The target is aminodeoxychorismate/anthranilate synthase component II from Flavobacteriales, possibly a single domain of it, and the binder is a nanobody. All structures and binding outcomes here came from computational prediction rather than measurement.

Target sequence: MSKLIIIDNYDSFTYNLVHYLEPYCKELLVFRNDRILHNKISNNHKILLSPGPGLPSDNEELLKVIDKYYLTNNILGVCLGFQAIGEYFGASLFNLQKVRHGIQTKLQVLNHEILFKDLPQNFLIGHYHSWIIKNLPNFFVVSAVDYENNVMAFKHKDLNIYGIQFHPESILTENGQQILKNWIKS

Starting nanobody, numbered sequentially along the chain: QVQLQESGGGLVQAGGSLRLSCAASGQTSSINAMGWFRQAPGKEREFVALIFIKIDKIYYADSVQGRFTISRDNAETTVYLQMNSLKPEDTAVYYCAALLSLGGGGSPFGWYWGQGTQVTVSS

The two are predicted to dock like this:
């Protein structure tokens, strides 16, 4: 039913995202962040910004995608993509003292609209990151936090812009496929 | 290629008012949003108020809602922040900020910042 663009930030898990989302798509195109064919992207596409190495400042093409499409398209950012959306809109990035790579923590859902529709208030999520966002402007609703109150998910109050810090495509994340399904069918 | 000049800061008693202004110059047609952030000593810079021009929306931080009003003079590309009922907690350097779009011809994008203007609210 949906038309989907995945912006692949050279992420080793992009195939898992394709696999989980493909059943809900009548069109699914994957572009590497340095090879985006903008003439194939229309305003009825949903856009997923994949995880990837580095920081948003290392991925200027990712920031350009956000800039070009945030007014017209439904966008979900995952991990690096989450951080890029946050930073683009004025949030700050902070380095964690301990890297979270391949670990689970408990997510607390604060707002069930869209991403967390019909999901439990708490469940385990998989982490593969050393950076978090802080000072998220309040034109975003914080949708979920971890046990230290770090922002783990958000949505824009007026635009169809979403972010999740954890990896819904990871085996370590409970309900990850349902989160992706909730977004793509929104 | 956008320059932002703030003015209007100063010292004021608690309960008082100040009006900040920010004039934008240069390639101002690329501005998607304009507004104000602030930074108190020892704290991170925080959002205060923003006009998202392209969607005609105004946003305020919870801490200033109902006390501060942001407005814009379209003819001069100037943004104002009317700050009423000021509290000592409002003491900070206030930065004008503009979010520029990436134009089709490779125009600059990202946030541009003014030099800041000090607001001090004494008790």
């Amino acid at each position: 039913m949906s038309k989907l663009i995945i912006i692949d930030n050279y992420d080793s898990f992009t195939y898992n995202l394709v696999h989980y989302l493909e059943p809900y798509c009548k069109e699914l195109l994957v572009f590497r962040n340095d090879r985006i064919l903008h003439n194939k992207i229309s305003n009825n596409h949903k856009i997923l910004l994949s995880p990837g190495p580095g920081l948003p400042s290392d991925n200027e093409e990712l920031l350009k995608v956000i800039d070009k499409y945030y007014l017209t398209n439904n966008i979900l950012g995952v991990c690096l993509g989450f951080q890029a959306i946050g930073e683009y809109f004025g949030a700050s990035l902070f380095n964690l003292q301990k890297v979270r790579h391949g670990i689970q923590t408990k997510l607390q859902v604060l707002n069930h609209e869209i991403l967390f529709k019909d999901l439990p208030q708490n469940f385990l999520i998989g982490h593969y990151h050393s950076w978090i966002i802080k000072n998220l402007p309040n034109f975003f609703v914080v949708s979920a936090v971890d046990y230290e109150n770090n922002v783990m998910a958000f949505k824009h109050k007026d635009l169809n812009i979403y972010g999740i810090q954890f990896h819904p495509e990871s085996i370590l994340t409970e309900n990850g496929q349902q989160i992706l399904k909730n977004w793509i069918k929104s | 290629q956008v320059q932002l000049q703030e003015s209007g800061g100063g010292l004021v008693q608690a309960g008082g008012s100040l009006r900040l202004s920010c004039a934008a110059s240069g390639q101002t047609s690329s501005i998607n949003a304009m507004g104000w952030f602030r930074q108190a000593p020892g704290k991170e810079r925080e959002f205060v108020a923003l006009i998202f021009i392209k969607i005609d929306k105004i946003y305020y931080a919870d801490s200033v809602q109902g006390r501060f009003t942001i407005s814009r003079d379209n003819a001069e590309t100037t943004v104002y922040l009317q700050m009423n009922s000021l509290k000592p907690e409002d003491t900070a350097v206030y930065y004008c900020a503009a979010l520029l779009s990436l134009g089709g011809g490779g125009s600059p994008f990202g946030w541009y910042w003014g030099q800041g203007t000090q607001v001090t609210v004494s008790s």

The site on the target included a helical face bearing Glu60, Leu63, Lys64, Asp67, Tyr88 and Phe89. Neighbouring loops supplied the hydrophobic Tyr70, Leu71, Pro137, Phe139 and Leu159, and the polar Asn135, Asn138 and Asp158. The starting nanobody, which was the first lead, met the helices mainly with CDR3 and the loops with CDR2 and its framework.

## Variant 1: positions 57 and 99

Changing Lys57 to Pro in CDR2 and Leu99 to Trp in CDR3 made predicted binding far weaker, with no reliable placement on the target. Lys57 had formed a salt bridge with the target's Asp158, and Leu99 had rested against its Tyr88. Proline cannot keep that bridge and tryptophan may have been too bulky, so either could have been responsible.

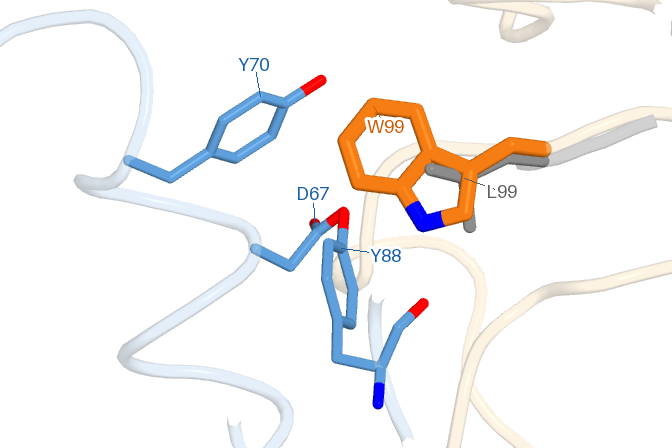
Leu99 to Trp, overlaid on the earlier pose near Asp67, Tyr70 and Tyr88, with the old side chain gray, the new one orange and target residues blue. Dashes in these pictures mark polar contacts in a single prediction; the text goes by what most predictions agree on, which may be fewer bonds.

## Variant 2: positions 55, 99 and 109

With Ile55 to Leu, Leu99 to Pro and Phe109 to Ile, predicted binding was much weaker and the pose uncertain. The original residues had touched the target's Leu159, Tyr88 and the Leu63–Lys64 pair, respectively. All stayed hydrophobic, but proline restricts the backbone and may have distorted CDR3.

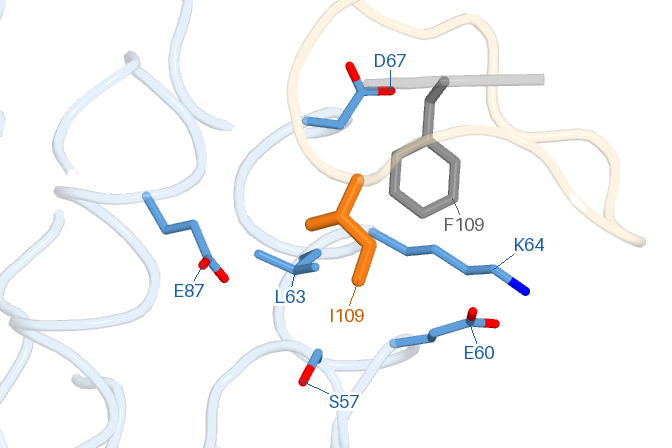
Phe109 to Ile, overlaid on the earlier pose near Glu60, Leu63, Lys64 and Asp67.

## Variant 3: positions 50 and 55

Leu50 to Thr and Ile55 to Thr, both in CDR2, sharply weakened predicted binding. No dependable complex emerged. The old side chains had covered the target's Phe139 and Leu159, greasy surfaces that a small, polar threonine probably suited poorly.

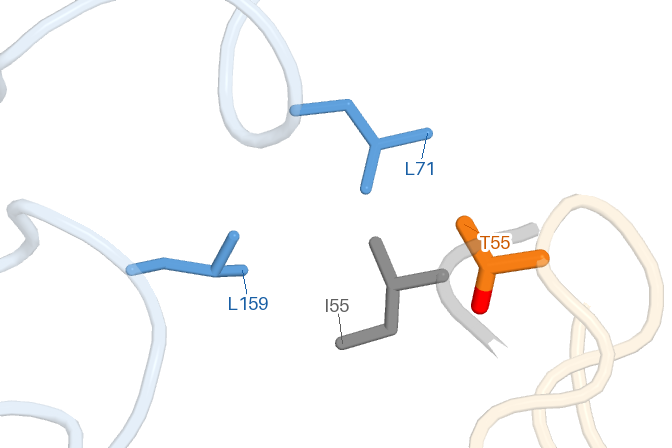
Ile55 to Thr beside the target's Leu71 and Leu159.

## Variant 4: positions 55 and 99

Predicted binding was far weaker after Ile55 to Val and Leu99 to Ala, and the nanobody could not be placed with confidence. Both changes shortened a side chain without adding polarity, suggesting that reach toward the target's Leu159, its Tyr88 or both mattered.

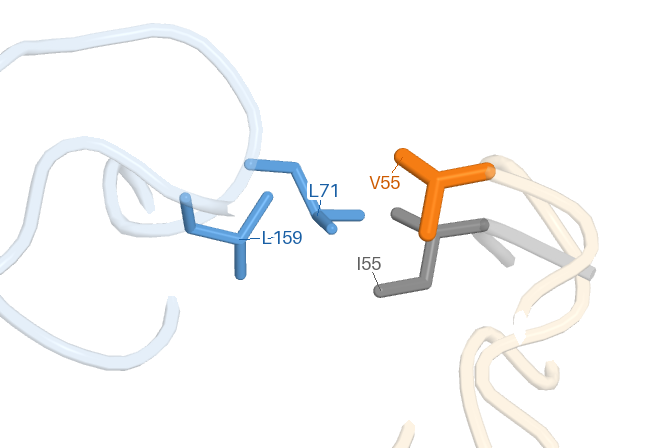
Ile55 to Val beside the target's Leu71 and Leu159.

## Variant 5: positions 54, 99 and 109

Combining Lys54 to Arg, Leu99 to Phe and Phe109 to Ile gave stronger predicted binding, and this became the current lead. In CDR2, Lys54 had lain against the target's Leu71, whereas Arg54 formed a salt bridge with Asp67 and hydrogen bonds to its backbone and to Tyr88. Arginine's broad charged tip suits such a network.

Phe99 stayed against Tyr88. Ile109 kept the contacts with Leu63 and Lys64, reached Asp67 and Glu60, and made a backbone hydrogen bond to the latter. The binder's Lys57 lost its bridge to Asp158, which evidently was not essential. No single change could be credited.

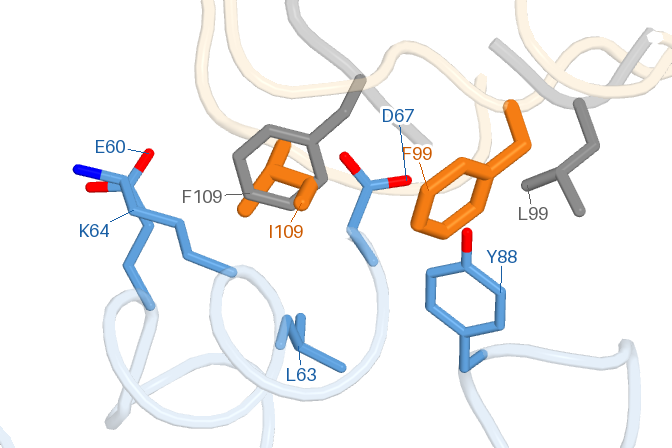
Phe109 to Ile and Leu99 to Phe among the target's Glu60, Leu63, Lys64, Asp67 and Tyr88.

## Variant 6: positions 102 and 109

Leu102 to Phe and Ile109 to Leu, both in CDR3, left predicted binding weaker than the current lead's. Phe102 touched the target's Lys64 as leucine had. Leu109 kept the backbone hydrogen bond to Glu60 but no longer nestled against that residue, a small difference that did not clearly explain the result.

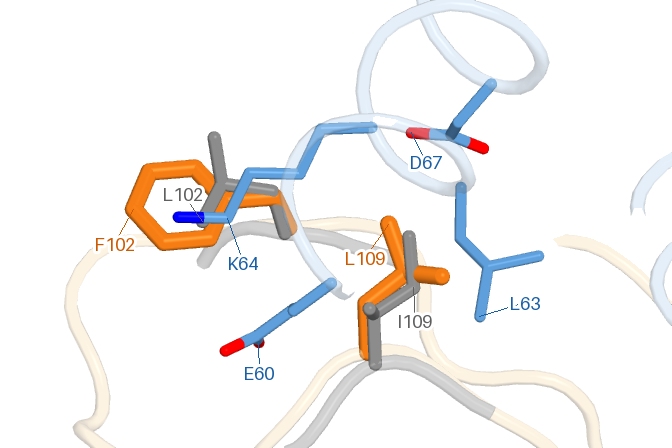
Ile109 to Leu and Leu102 to Phe near the target's Glu60, Leu63, Lys64 and Asp67.

## Variant 7: positions 34 and 99

Met34 to Thr in CDR1, together with Phe99 to Leu, strengthened predicted binding, and both were carried forward. Position 34 had no lasting target contact before or after, and Leu99 met the target's Tyr88 just as phenylalanine had. The binder's Ile109 now also touched Tyr88, while giving up its packing with Glu60. A subtle settling of CDR3 was possible, but the cause remained unclear.

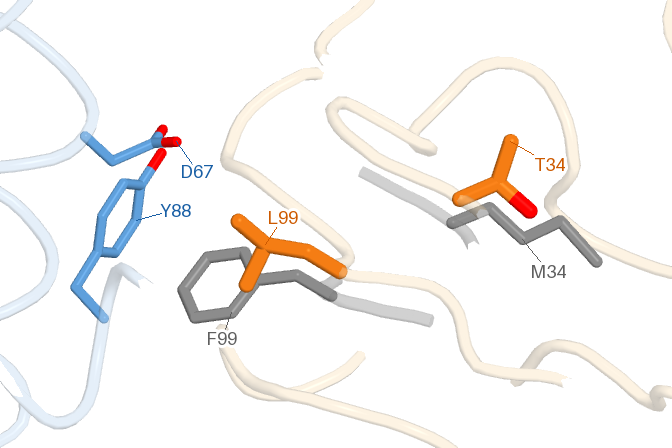
Phe99 to Leu and Met34 to Thr, with the target's Asp67 and Tyr88.

## Variant 8: positions 50, 54 and 101

Leu50 to Phe, Arg54 to Tyr and Ser101 to Leu produced far weaker predicted binding and no trustworthy pose. Tyrosine could not replace Arg54's salt bridge with the target's Asp67. Added bulk may also have hurt, both where Leu50 had met Phe139 and where Ser101, in CDR3, had only grazed Asp67.

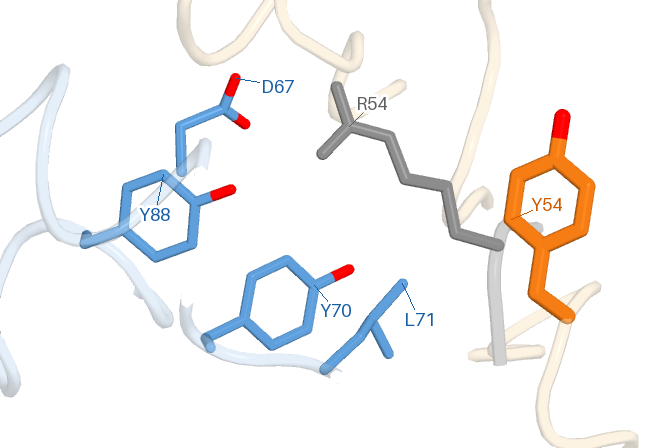
Arg54 to Tyr near the target's Asp67, Tyr70, Leu71 and Tyr88.

## Variant 9: positions 55, 59 and 101

After Ile55 to Asn, Tyr59 to Arg and Ser101 to Arg, predicted binding was much weaker, and the binding mode was unresolved. Ile55 had sat against the target's Leu71 and Leu159, an unpromising place for an amide. Tyr59, in CDR2, had both covered Phe139 and hydrogen-bonded to Asp158. The new arginines, although introduced near Asp158 and Asp67, apparently did not compensate.

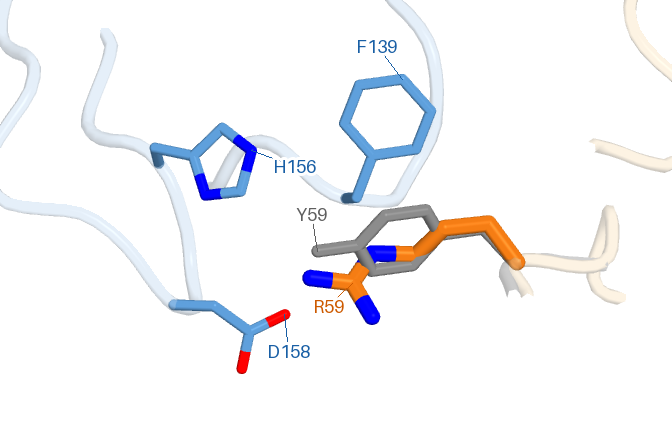
Tyr59 to Arg, overlaid on the earlier pose near Phe139, His156 and Asp158.

## Variant 10: positions 102 and 109

Leu102 to Pro and Ile109 to Val left predicted binding essentially unchanged, so the current lead stood. Pro102 lost leucine's contact with the target's Lys64 and its backbone hydrogen bond to Asp67. Val109 dropped the bond to Glu60 but still touched Leu63, Lys64, Asp67 and Tyr88. A new hydrogen bond from the binder's Ser101 to Asp67 may have offset the losses.

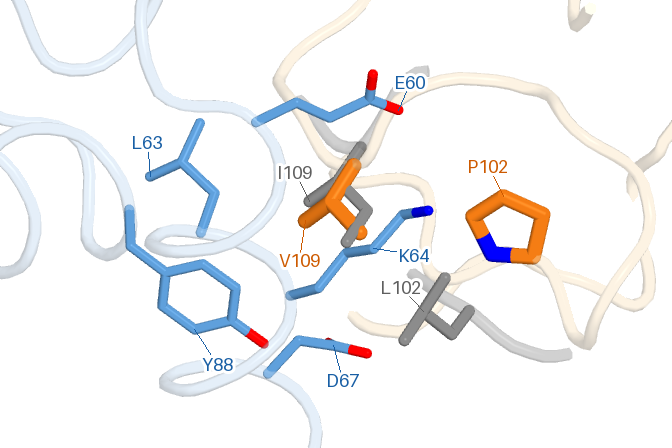
Ile109 to Val and Leu102 to Pro near the target's Glu60, Leu63, Lys64, Asp67 and Tyr88.

## Variant 11: positions 52 and 102

Weaker predicted binding followed Phe52 to Leu in CDR2 and Leu102 to Met. Phe52 had spanned the target's Phe89 and Phe139, but leucine reached only Phe139. The binder's Phe47 also lost Phe139, and its Asn32 switched its hydrogen bond from Tyr70 to Asp67. Since Met102 preserved the contacts with Lys64 and Asp67, the missing ring seemed the likelier cause.

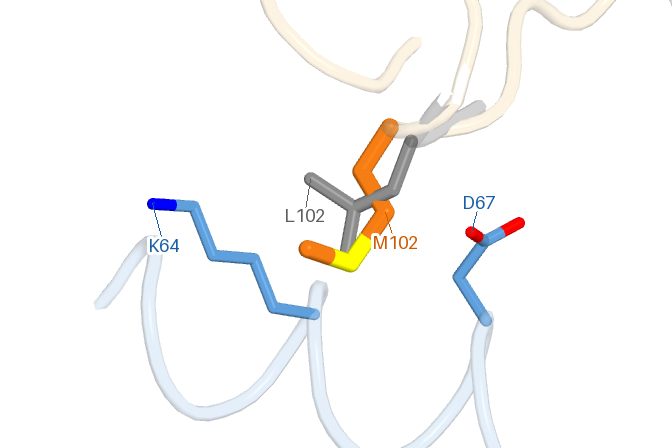
Leu102 to Met beside the target's Lys64 and Asp67.

## Variant 12: positions 52 and 99

Phe52 to Tyr with Leu99 to Gly made predicted binding far weaker. Tyr52 retained the target's Phe89 and Phe139 and added a hydrogen bond to the Phe89 backbone. Gly99 lost Tyr88 altogether, and the binder's Ile109 lost its bond to Glu60. This pointed toward the missing side chain at 99, though burying tyrosine's hydroxyl may also have carried a cost.

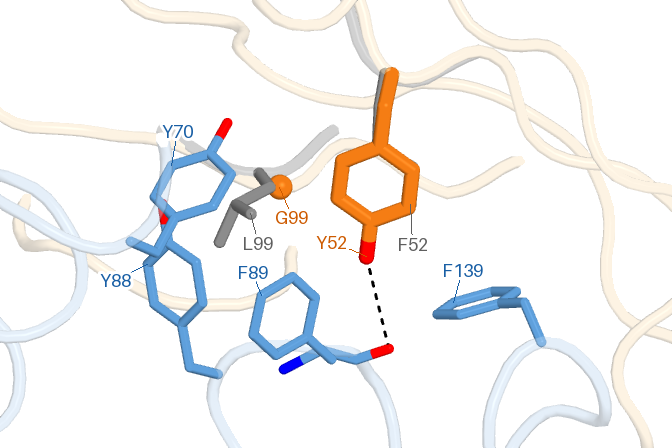
Phe52 to Tyr and Leu99 to Gly among the target's Tyr70, Tyr88, Phe89 and Phe139.

## Variant 13: positions 54, 99 and 101

Arg54 to Tyr, Leu99 to Pro and Ser101 to Thr greatly weakened predicted binding, leaving no credible pose. Ser101 had hardly engaged the target, so the likelier causes were removing the charge facing its Asp67 and replacing the leucine against its Tyr88. Both of those changes had appeared in earlier variants that fared similarly.

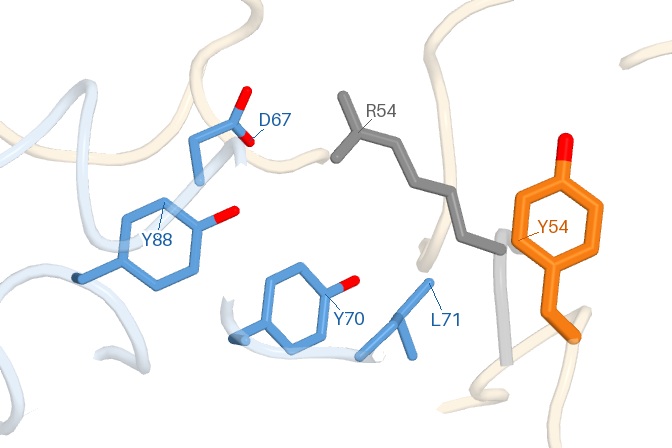
Arg54 to Tyr near the target's Asp67, Tyr70, Leu71 and Tyr88.

## Variant 14: positions 52 and 54

With Phe52 to Met and Arg54 to Gly, predicted binding was far weaker. Met52 kept the target's Phe89 but traded Phe139 for Tyr70. Gly54 merely brushed Leu71, giving up the salt bridge and hydrogen bond to Asp67, and the binder's Ile109 lost its bond to Glu60. Weakening neighbouring aromatic and charged anchors together plausibly explained the large drop.

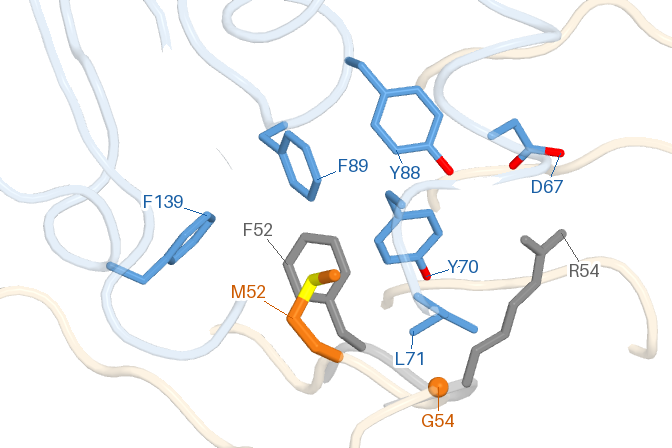
Arg54 to Gly and Phe52 to Met among the target's Asp67, Tyr70, Leu71, Tyr88, Phe89 and Phe139.

## Variant 15: positions 102 and 109

Predicted binding held about level after Leu102 to Ser and Ile109 to Pro, and neither change was kept. Ser102 lost the target's Lys64 but retained the backbone hydrogen bond to Asp67, which the binder's Ser101 now bonded to as well. Pro109 lost the bond to Glu60 while keeping isoleucine's other contacts. Both positions appeared tolerant of smaller residues.

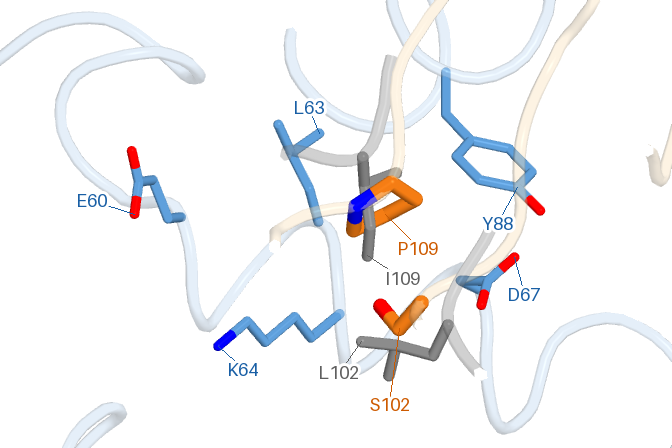
Ile109 to Pro and Leu102 to Ser near the target's Glu60, Leu63, Lys64, Asp67 and Tyr88.

## Variant 16: positions 55 and 102

Ile55 to Leu and Leu102 to Gln yielded stronger predicted binding, making this the current lead. Leu55 still lay against the target's Leu71 and Leu159, and Gln102 kept the contact with Lys64 and the backbone bond to Asp67. Ser101 gained a hydrogen bond to Asp67, but it had also done so in variants that brought no gain. Leucine may have fitted its patch more snugly, or glutamine may have suited its charged surroundings; the contacts did not settle which.

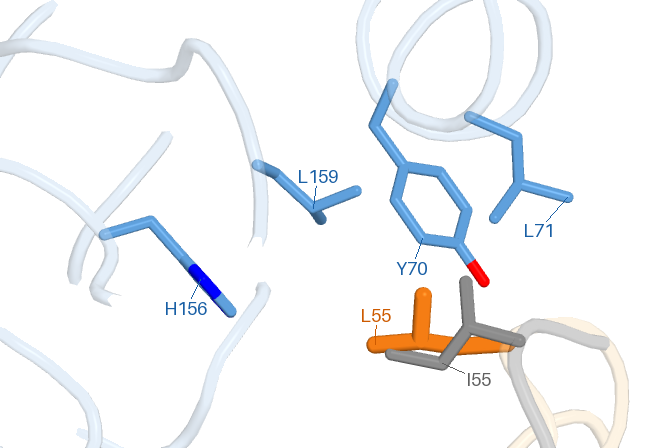
Ile55 to Leu near the target's Tyr70, Leu71, His156 and Leu159.

## The resulting design

Variant 16 was the best overall, with a confidently modelled interface and far stronger predicted binding than the start. Its net changes were Met34 to Thr, Lys54 to Arg, Ile55 to Leu, Leu102 to Gln and Phe109 to Ile.

Final sequence: QVQLQESGGGLVQAGGSLRLSCAASGQTSSINATGWFRQAPGKEREFVALIFIRLDKIYYADSVQGRFTISRDNAETTVYLQMNSLKPEDTAVYYCAALLSQGGGGSPIGWYWGQGTQVTVSS

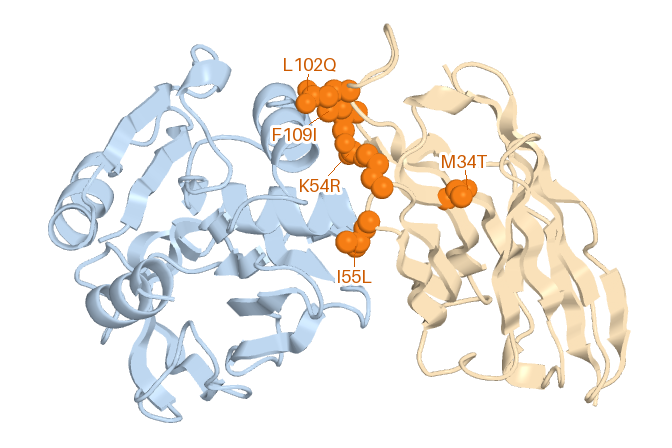
The whole final complex, with the target pale blue, the binder pale orange and side chains that differ from the start as orange spheres.

## What the predictions favor

Because changes always came in groups, these preferences are inferences. The predictions favored arginine at binder position 54 facing the target's Asp67, phenylalanine at 52 spanning Phe89 and Phe139, and leucine at 99 against Tyr88, where phenylalanine was also accommodated. Position 55 suited leucine or isoleucine against Leu71 and Leu159. Every lead kept Leu50 and Tyr59 over Phe139, and Ser101. The binder's Phe47, Asp62 and Trp111 also contributed contacts but were never varied.

Positions 102 and 109 were more permissive. The best design had glutamine at 102 beside the target's Lys64 and isoleucine at 109 against Leu63 and Tyr88, but smaller residues were tolerated at both.

The predictions argued against losing the positive charge at 54, replacing the phenylalanine at 52, putting small or polar residues at 55, and using glycine, alanine, proline or tryptophan at 99.